# Designing an antibody against a Rhodococcus helix-two turn-helix protein

The target is an integration host factor-like helix-two turn-helix domain-containing protein from Rhodococcus.

Target sequence (residues named without a prefix): MPDLSAEQRADARRVALEARTVRARALTEISAGRWTVPRLLAAAQAERALARTKVEAVLRALPGVGPVGSRVLLARAGIAENRRVGALTERQRRSLTEITEYPIRWRSDRIG

Starting Fv (heavy chain H: and light chain L:, each numbered sequentially): VH: QVQLLQSGAELVRPGASVTLSCKASGYTFTSYAIHWVKQTPVRGLDWIGAFLTFFGLTASNQKVKGRAILTADKSSSTAYMELRSLTSEDSAVYYCTRSDGGLGLDVWGTGTTVTVSS VL: DVLMTQTPLSLPVSLGGQASISCRSSQSLLGSDGNNYLEWYLQKPGQSPKLLIYKASNRASGVPDRFSGSGSGTDFTLKISRVETEDLGVYYCFQDLQVPLTFGGGTKLEIK

Structure prediction before any mutation:
Amino acid sequence: MPDLSAEQRADARRVALEARTVRARALTEISAGRWTVPRLLAAAQAERALARTKVEAVLRALPGVGPVGSRVLLARAGIAENRRVGALTERQRRSLTEITEYPIRWRSDRIG
Amino acid sequence: QVQLLQSGAELVRPGASVTLSCKASGYTFTSYAIHWVKQTPVRGLDWIGAFLTFFGLTASNQKVKGRAILTADKSSSTAYMELRSLTSEDSAVYYCTRSDGGLGLDVWGTGTTVTVSS
Amino acid sequence: DVLMTQTPLSLPVSLGGQASISCRSSQSLLGSDGNNYLEWYLQKPGQSPKLLIYKASNRASGVPDRFSGSGSGTDFTLKISRVETEDLGVYYCFQDLQVPLTFGGGTKLEIK
């Protein structure tokens, strides 16, 4: 008979790998421009791996966004640095949608 | 070829303002943040701030808040830094440099020397 | 602010020798994604800084393999094997995790 401890460890590794794969695919879709941030937020309602993803990690997939950029965006949206997608309030989801889908216009005399 | 071309040297009086420019070429301007870095012999390299070109948002060093204003013009792929209320402490070489958010400050301008003298 | 302390301030070496430069941060540079946001730059006389290492240990494009970065958390090291004249200048460490972004004080590499 298989060792129950060994079987439990194998199951945990499989679940973790599946979650990591789901997150990596979604973040790749964001980086490629094929998914929007709102689409990922919506998918997270049915996908626990995405709901458990840090908002910071989602923002870091956007063009030019590193640790500093993600903190700027989180602060603008009123979202704590360690907040996970599934823990966002409706107000925070709306704010994040505005910031990521409707970038603030630059100074008006330089719009090309 | 990826380049950041900076404006020429500035000689200014205390209390005045100066605007430095940084023109990007050879890449998609909105895919990289633009950072500004100050260099003096005594203090070495000091980060001033960053302009997130995709979002039109900034992060800056609190030490220069209100005096260093970062802007950009997407149509000309040019970043700007205005330094206000200049003192002799502002005499330095100022660099612009770019970041994709994950691979460091990989391209630097040649620097603009600002000299504040009475 | 994250304080970045470099040692030594000046490092004389023989051509073909080895150099080791230390950078210590006052706070951990380990990001939530498991990466250490520590970079190394070389500024040769009369030139702009040039990126050598990002995320503590990754060589930037075009950087020879005699440059290696290591470390985690608060302690980081840049090692240079077979020092050449092109390696002379001032080396800076830099943290890209916490605003304000901060540089170390610099280490001048010079010939004995």

All structures and binding outcomes here are computed predictions, not measurements.

## H:G101->F/H:L105->M

What happens when CDR-H3 gains a phenylalanine and a methionine?

Result: Predicted binding is weaker than for the starting design, which remains the reference. H:G101 only grazes R60 and the G64–P67 stretch. The new ring rests on G66, but H:F54 loses P63, L:L97 loses P67, and L:Y37 loses its hydrogen bond to R60. Position H:105 makes no lasting contact either way. The ring may be crowding its neighbours away from the target.

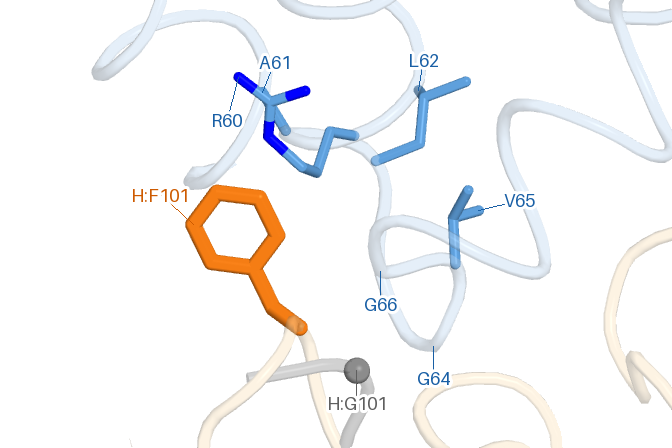
H:G101->F near R60 and G64–G66, with the old side chain gray, the new one orange and target residues blue. Dashes in these pictures mark polar contacts in a single prediction; a bond that most other predictions lack is treated as absent in the text.

## H:F51->W/H:G101->M

How do tryptophan in CDR-H2 and methionine in CDR-H3 fare together?

Result: The variant is far less likely to bind, by the model, and is dropped. H:F51 lies against W106 in the reference, but the variant has no reliable placement to compare. Both substitutions add bulk, and either could be responsible.

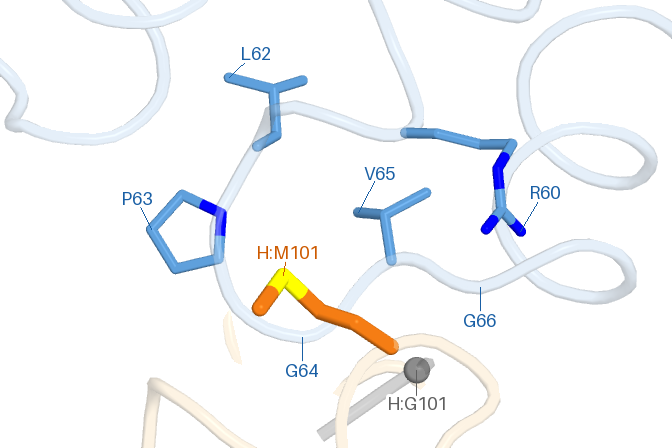
H:G101->M beside R60 and L62–G66.

## H:F55->I/H:G101->I/L:Y37->E

What follows from two heavy-chain isoleucines and a glutamate in CDR-L1?

Result: The combination is predicted to weaken binding sharply, so the reference stays. The model cannot settle on a complex. In the reference, H:F55 covers hydrophobic L62, V65 and L73, while L:Y37 stacks on P67 and hydrogen-bonds to R60. Removing both rings plausibly costs packing, though H:G101 changes too.

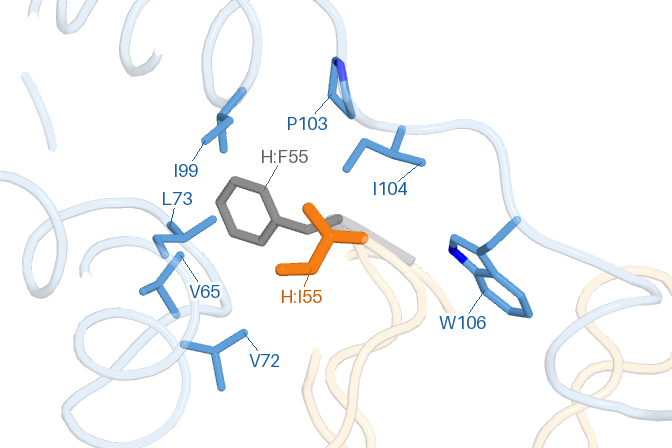
H:F55->I among V65, V72, L73 and I99.

## H:S31->G/L:D96->N

Does it matter if CDR-H1 loses a hydroxyl and CDR-L3 a charge?

Result: The pair is predicted to be neutral and is not kept. The backbone hydrogen bond from H:S31 to G64 gives way to a glancing contact, and L:N96, like the aspartate, only brushes P67. Neither original side chain seems essential.

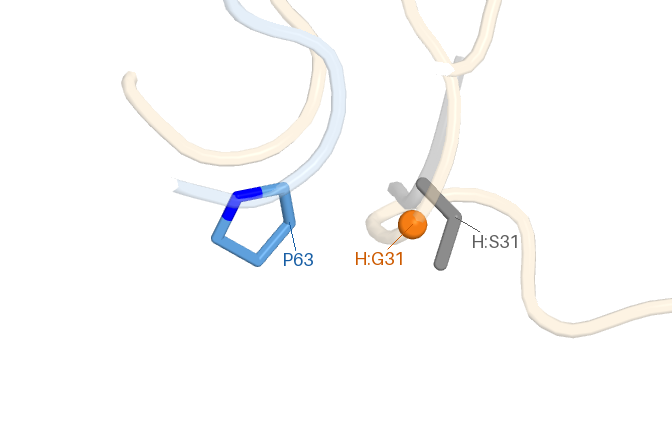
H:S31->G next to P63.

## H:L57->N/L:G31->D/L:L101->S

What if polar residues enter CDR-H2, CDR-L1 and CDR-L3 at once?

Result: Predicted binding is stronger, and this variant becomes the reference. H:L57 lay against V72 and I104. The asparagine keeps V72, reaches L73 and R76, and hydrogen-bonds to R76. L:D31 forms a salt bridge with R60 where glycine had no steady contact, although it also sits near the like-charged E56.

Meanwhile H:L52 gains L73, L:S101 largely lets go of V68, and L:Y37 loses its bond to R60. Giving two target arginines polar partners may outweigh the losses, but no substitution is tested alone.

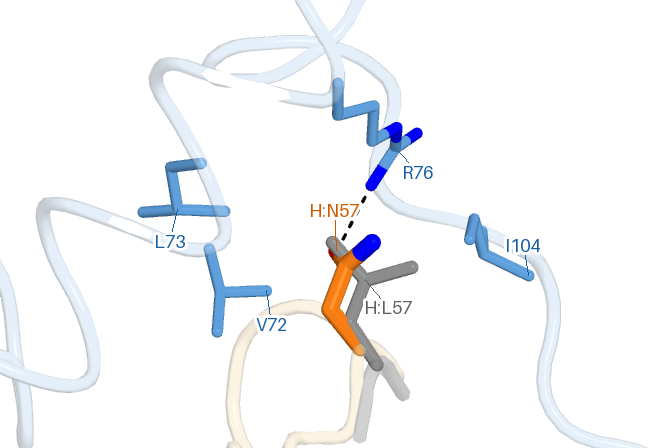
H:L57->N with V72, L73, R76 and I104.

## H:A33->Y

What does a tyrosine do in place of this CDR-H1 alanine?

Result: This single substitution is predicted to be strongly deleterious and is discarded. Alanine only skims G64, whereas tyrosine hydrogen-bonds to its backbone. However, H:S31 loses its own bond to G64, H:F54 leaves P63, and L:S32 loses a hydrogen bond to E56. The ring probably needs more room than this spot offers, so its new bond comes at the expense of the surrounding fit.

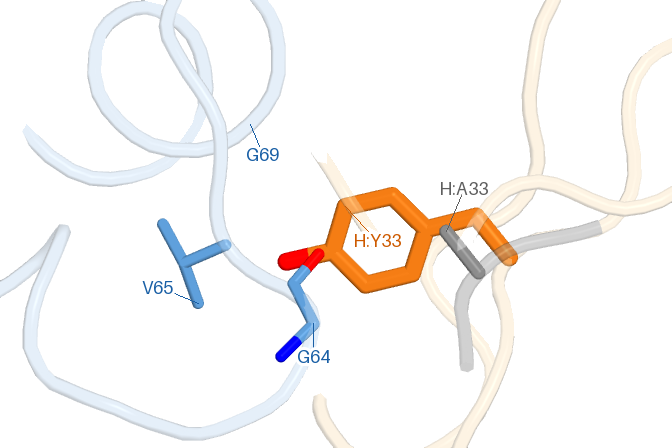
H:A33->Y by G64, V65 and G69.

## H:L52->Y/L:V99->L

How does the model respond to larger side chains in CDR-H2 and CDR-L3?

Result: The pair is predicted to strengthen binding and joins the reference. H:L52 touched G69 and L73, while the tyrosine lies across G64, V65 and G69. Glycines leave backbone exposed, which may suit a flat ring. L:L99 keeps valine's contact with V68 and extends to V72 on the same helix.

The surroundings shift too. H:A33 settles on G64, H:F54 reaches L62, and the H:T58 backbone bonds to R76. H:T30 and H:T53 lose contacts with W106, and H:S31 loses its bond to G64. The two substitutions share the credit.

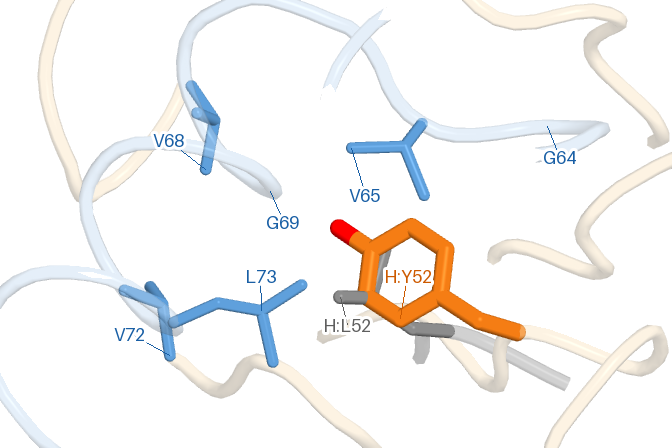
H:L52->Y with G64, V65, G69 and L73.

## H:D100->T/L:Y37->I/L:D96->Y

What comes of exchanging two CDR3 aspartates and the CDR-L1 tyrosine?

Result: Predicted binding is much weaker, leaving the reference unchanged. No dependable complex emerges. In the reference, H:D100 makes a backbone-to-backbone hydrogen bond with G64, L:Y37 rests on P67, and L:D96 hardly reaches P67 and V68. Branched side chains could disturb the first two contacts, or the new tyrosine could crowd the helix.

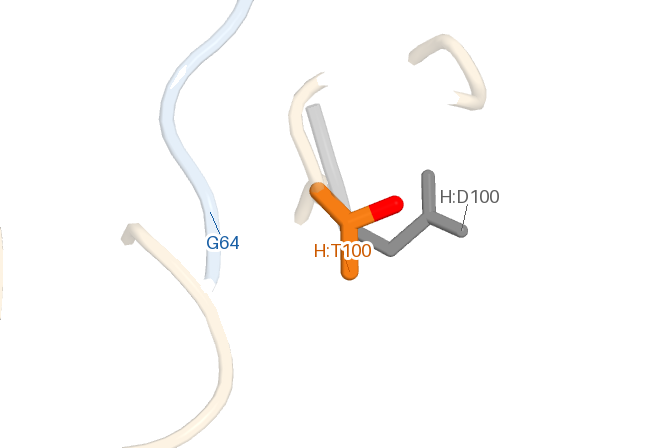
H:D100->T near G64, with the variant laid onto the earlier design's pose.

## H:N57->Q/H:G101->E/L:D31->E

What if two polar side chains grow by one carbon and CDR-H3 gains an acid?

Result: By the model, this variant is less likely to bind, and it is set aside. H:Q57 keeps L73 and the bond to R76, and adds I99. H:E101 forms a salt bridge with R60, but L:E31 gives up that arginine, keeping R71 and sitting near E56. L:Y37 regains its bond to R60, and H:D100 now bonds to G64 through its side chain instead of its backbone. These exchanges do not clearly explain the decline.

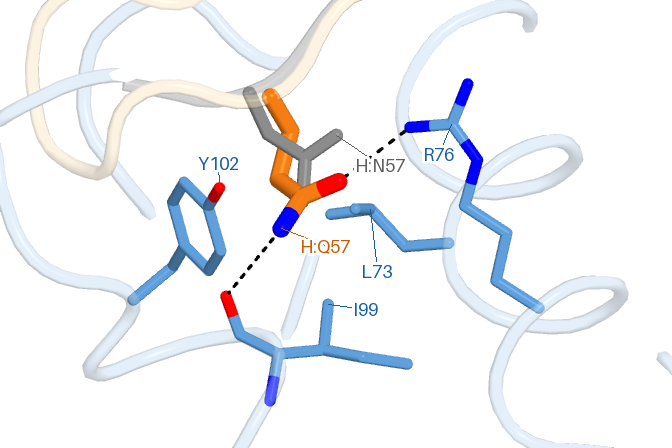
H:N57->Q among L73, R76, I99 and Y102.

## H:F51->R/H:G101->N/L:D33->G

How do arginine in CDR-H2, asparagine in CDR-H3 and glycine in CDR-L1 combine?

Result: They are predicted to weaken binding greatly and are not carried forward. The variant has no trustworthy docked structure. H:F51 sits against R105 and W106 in the reference, so arginine there could face a like charge. L:D33->G also removes a salt bridge with R60, and H:G101 again acquires a side chain.

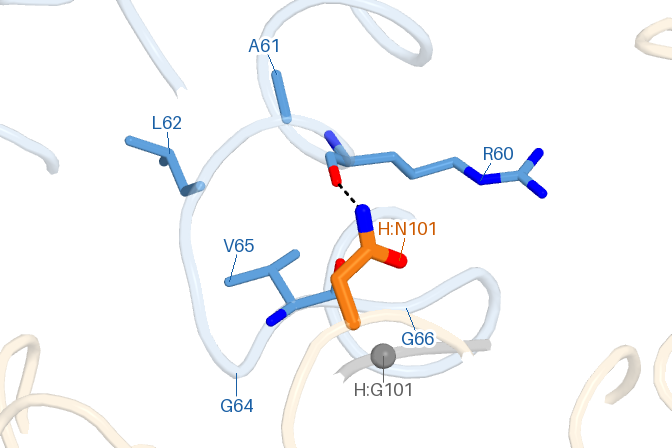
H:G101->N alongside R60 and L62–G66.

## H:Y52->A/L:Y37->A

What happens when one tyrosine in each chain becomes alanine?

Result: The variant is much less likely to bind, by the model, so the reference holds. Its position on the target is unresolved. A methyl group can hardly replace H:Y52 over G64, V65 and G69, or L:Y37 over P67, which suggests that at least one ring is an important support.

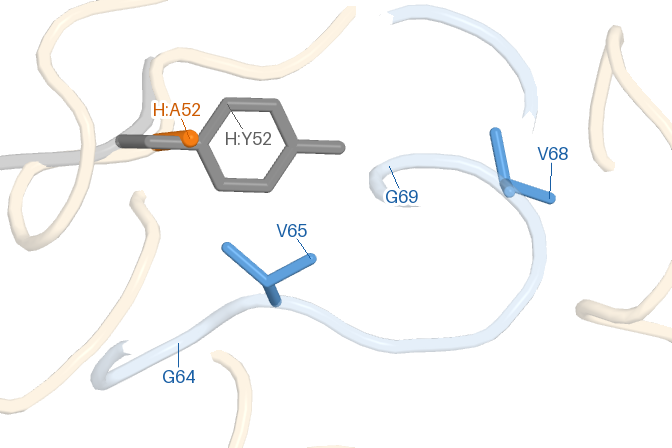
H:Y52->A near G64, V65 and G69, with the variant laid onto the earlier design's pose.

## H:T53->F/H:N57->D/L:L97->I

What do a ring and an acid in CDR-H2 do alongside a CDR-L3 isoleucine?

Result: The set is predicted to be highly deleterious and is rejected. H:F53 rests on W106, which threonine only grazed, and H:D57 forms a salt bridge with R76. Yet H:D57 loses L73, and L:I97 loses P67 while keeping its backbone bond to R71. H:Y52 also slips off V65, and H:T58 loses its bond to R76. The new contacts apparently cannot offset the disturbed packing.

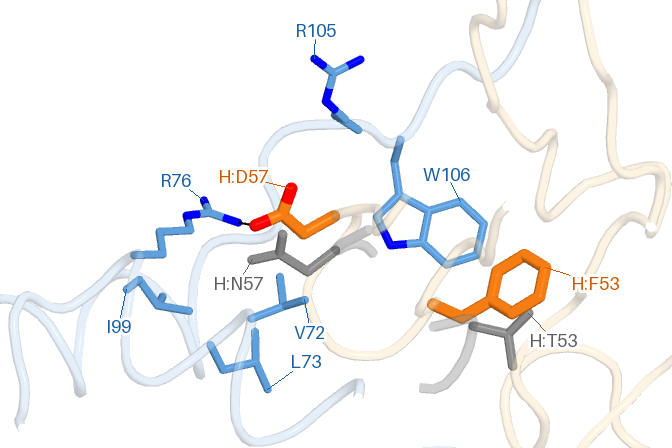
H:N57->D and H:T53->F with L73, R76, R105 and W106.

## L:L99->W

What does tryptophan do at this CDR-L3 position?

Result: On its own, it is predicted to be beneficial, giving a new reference. Tryptophan touches the same V68 and V72 as leucine, probably covering their hydrophobic surface more fully. Elsewhere, framework residue H:T71 gains R105 and H:N57 loses L73.

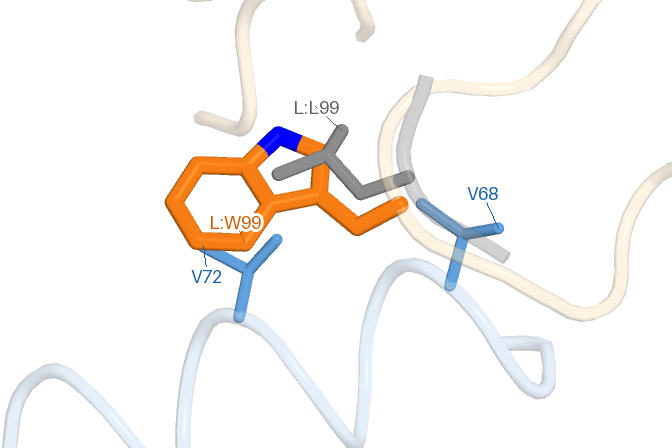
L:L99->W against V68 and V72.

## H:F51->R/H:Y52->T

How does CDR-H2 fare with arginine and threonine in place of adjacent aromatics?

Result: Predicted binding is far weaker, and the reference is retained. The model finds no convincing arrangement. The substitutions remove one ring from R105 and W106 and another from G64, V65 and G69. Lost packing and repulsion from R105 are both plausible causes.

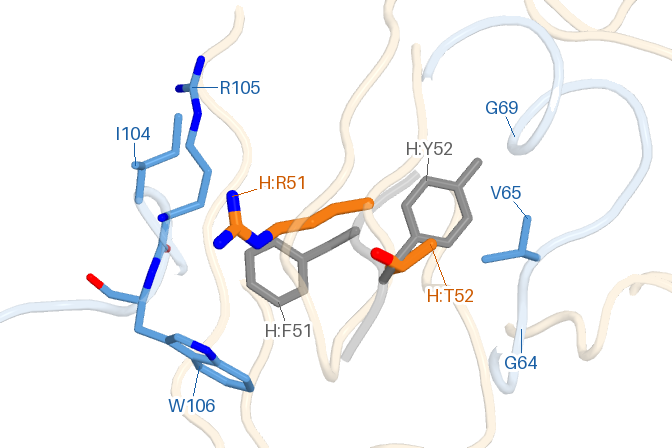
H:Y52->T and H:F51->R near G64, V65, G69, R105 and W106, with the variant laid onto the earlier design's pose.

## What this target wants

The best design carries H:L52->Y/H:L57->N/L:G31->D/L:V99->W/L:L101->S. Its modelled interface is confident, and its predicted binding is far stronger than at the start.

Final Fv: VH: QVQLLQSGAELVRPGASVTLSCKASGYTFTSYAIHWVKQTPVRGLDWIGAFYTFFGNTASNQKVKGRAILTADKSSSTAYMELRSLTSEDSAVYYCTRSDGGLGLDVWGTGTTVTVSS VL: DVLMTQTPLSLPVSLGGQASISCRSSQSLLDSDGNNYLEWYLQKPGQSPKLLIYKASNRASGVPDRFSGSGSGTDFTLKISRVETEDLGVYYCFQDLQWPSTFGGGTKLEIK

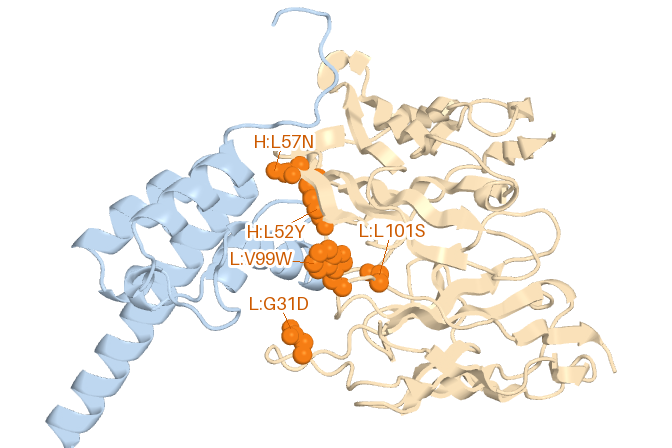
The final complex, with the target pale blue, the binder pale orange and side chains that differ from the start as orange spheres.

The predictions favor aromatic cover for the target's hydrophobic and glycine-rich surfaces: H:Y52 on G64, V65 and G69, H:F55 on L62, V65 and L73, H:F51 on R105 and W106, and L:Y37 on P67. L:W99, on V68 and V72, is the only gain isolated to one substitution.

Around that core, they favor short polar partners for the arginines: H:N57 for R76, L:D31 for R60 and R71, and L:D33 for R60.

They also favor staying small beside the G64 loop, with alanine at H:33 and glycine at H:101. Every replacement of H:G101 fares worse, though always alongside other substitutions. By these predictions, avoid crowding that loop, removing the core rings, or gaining a hydrogen bond or salt bridge at the cost of nearby packing.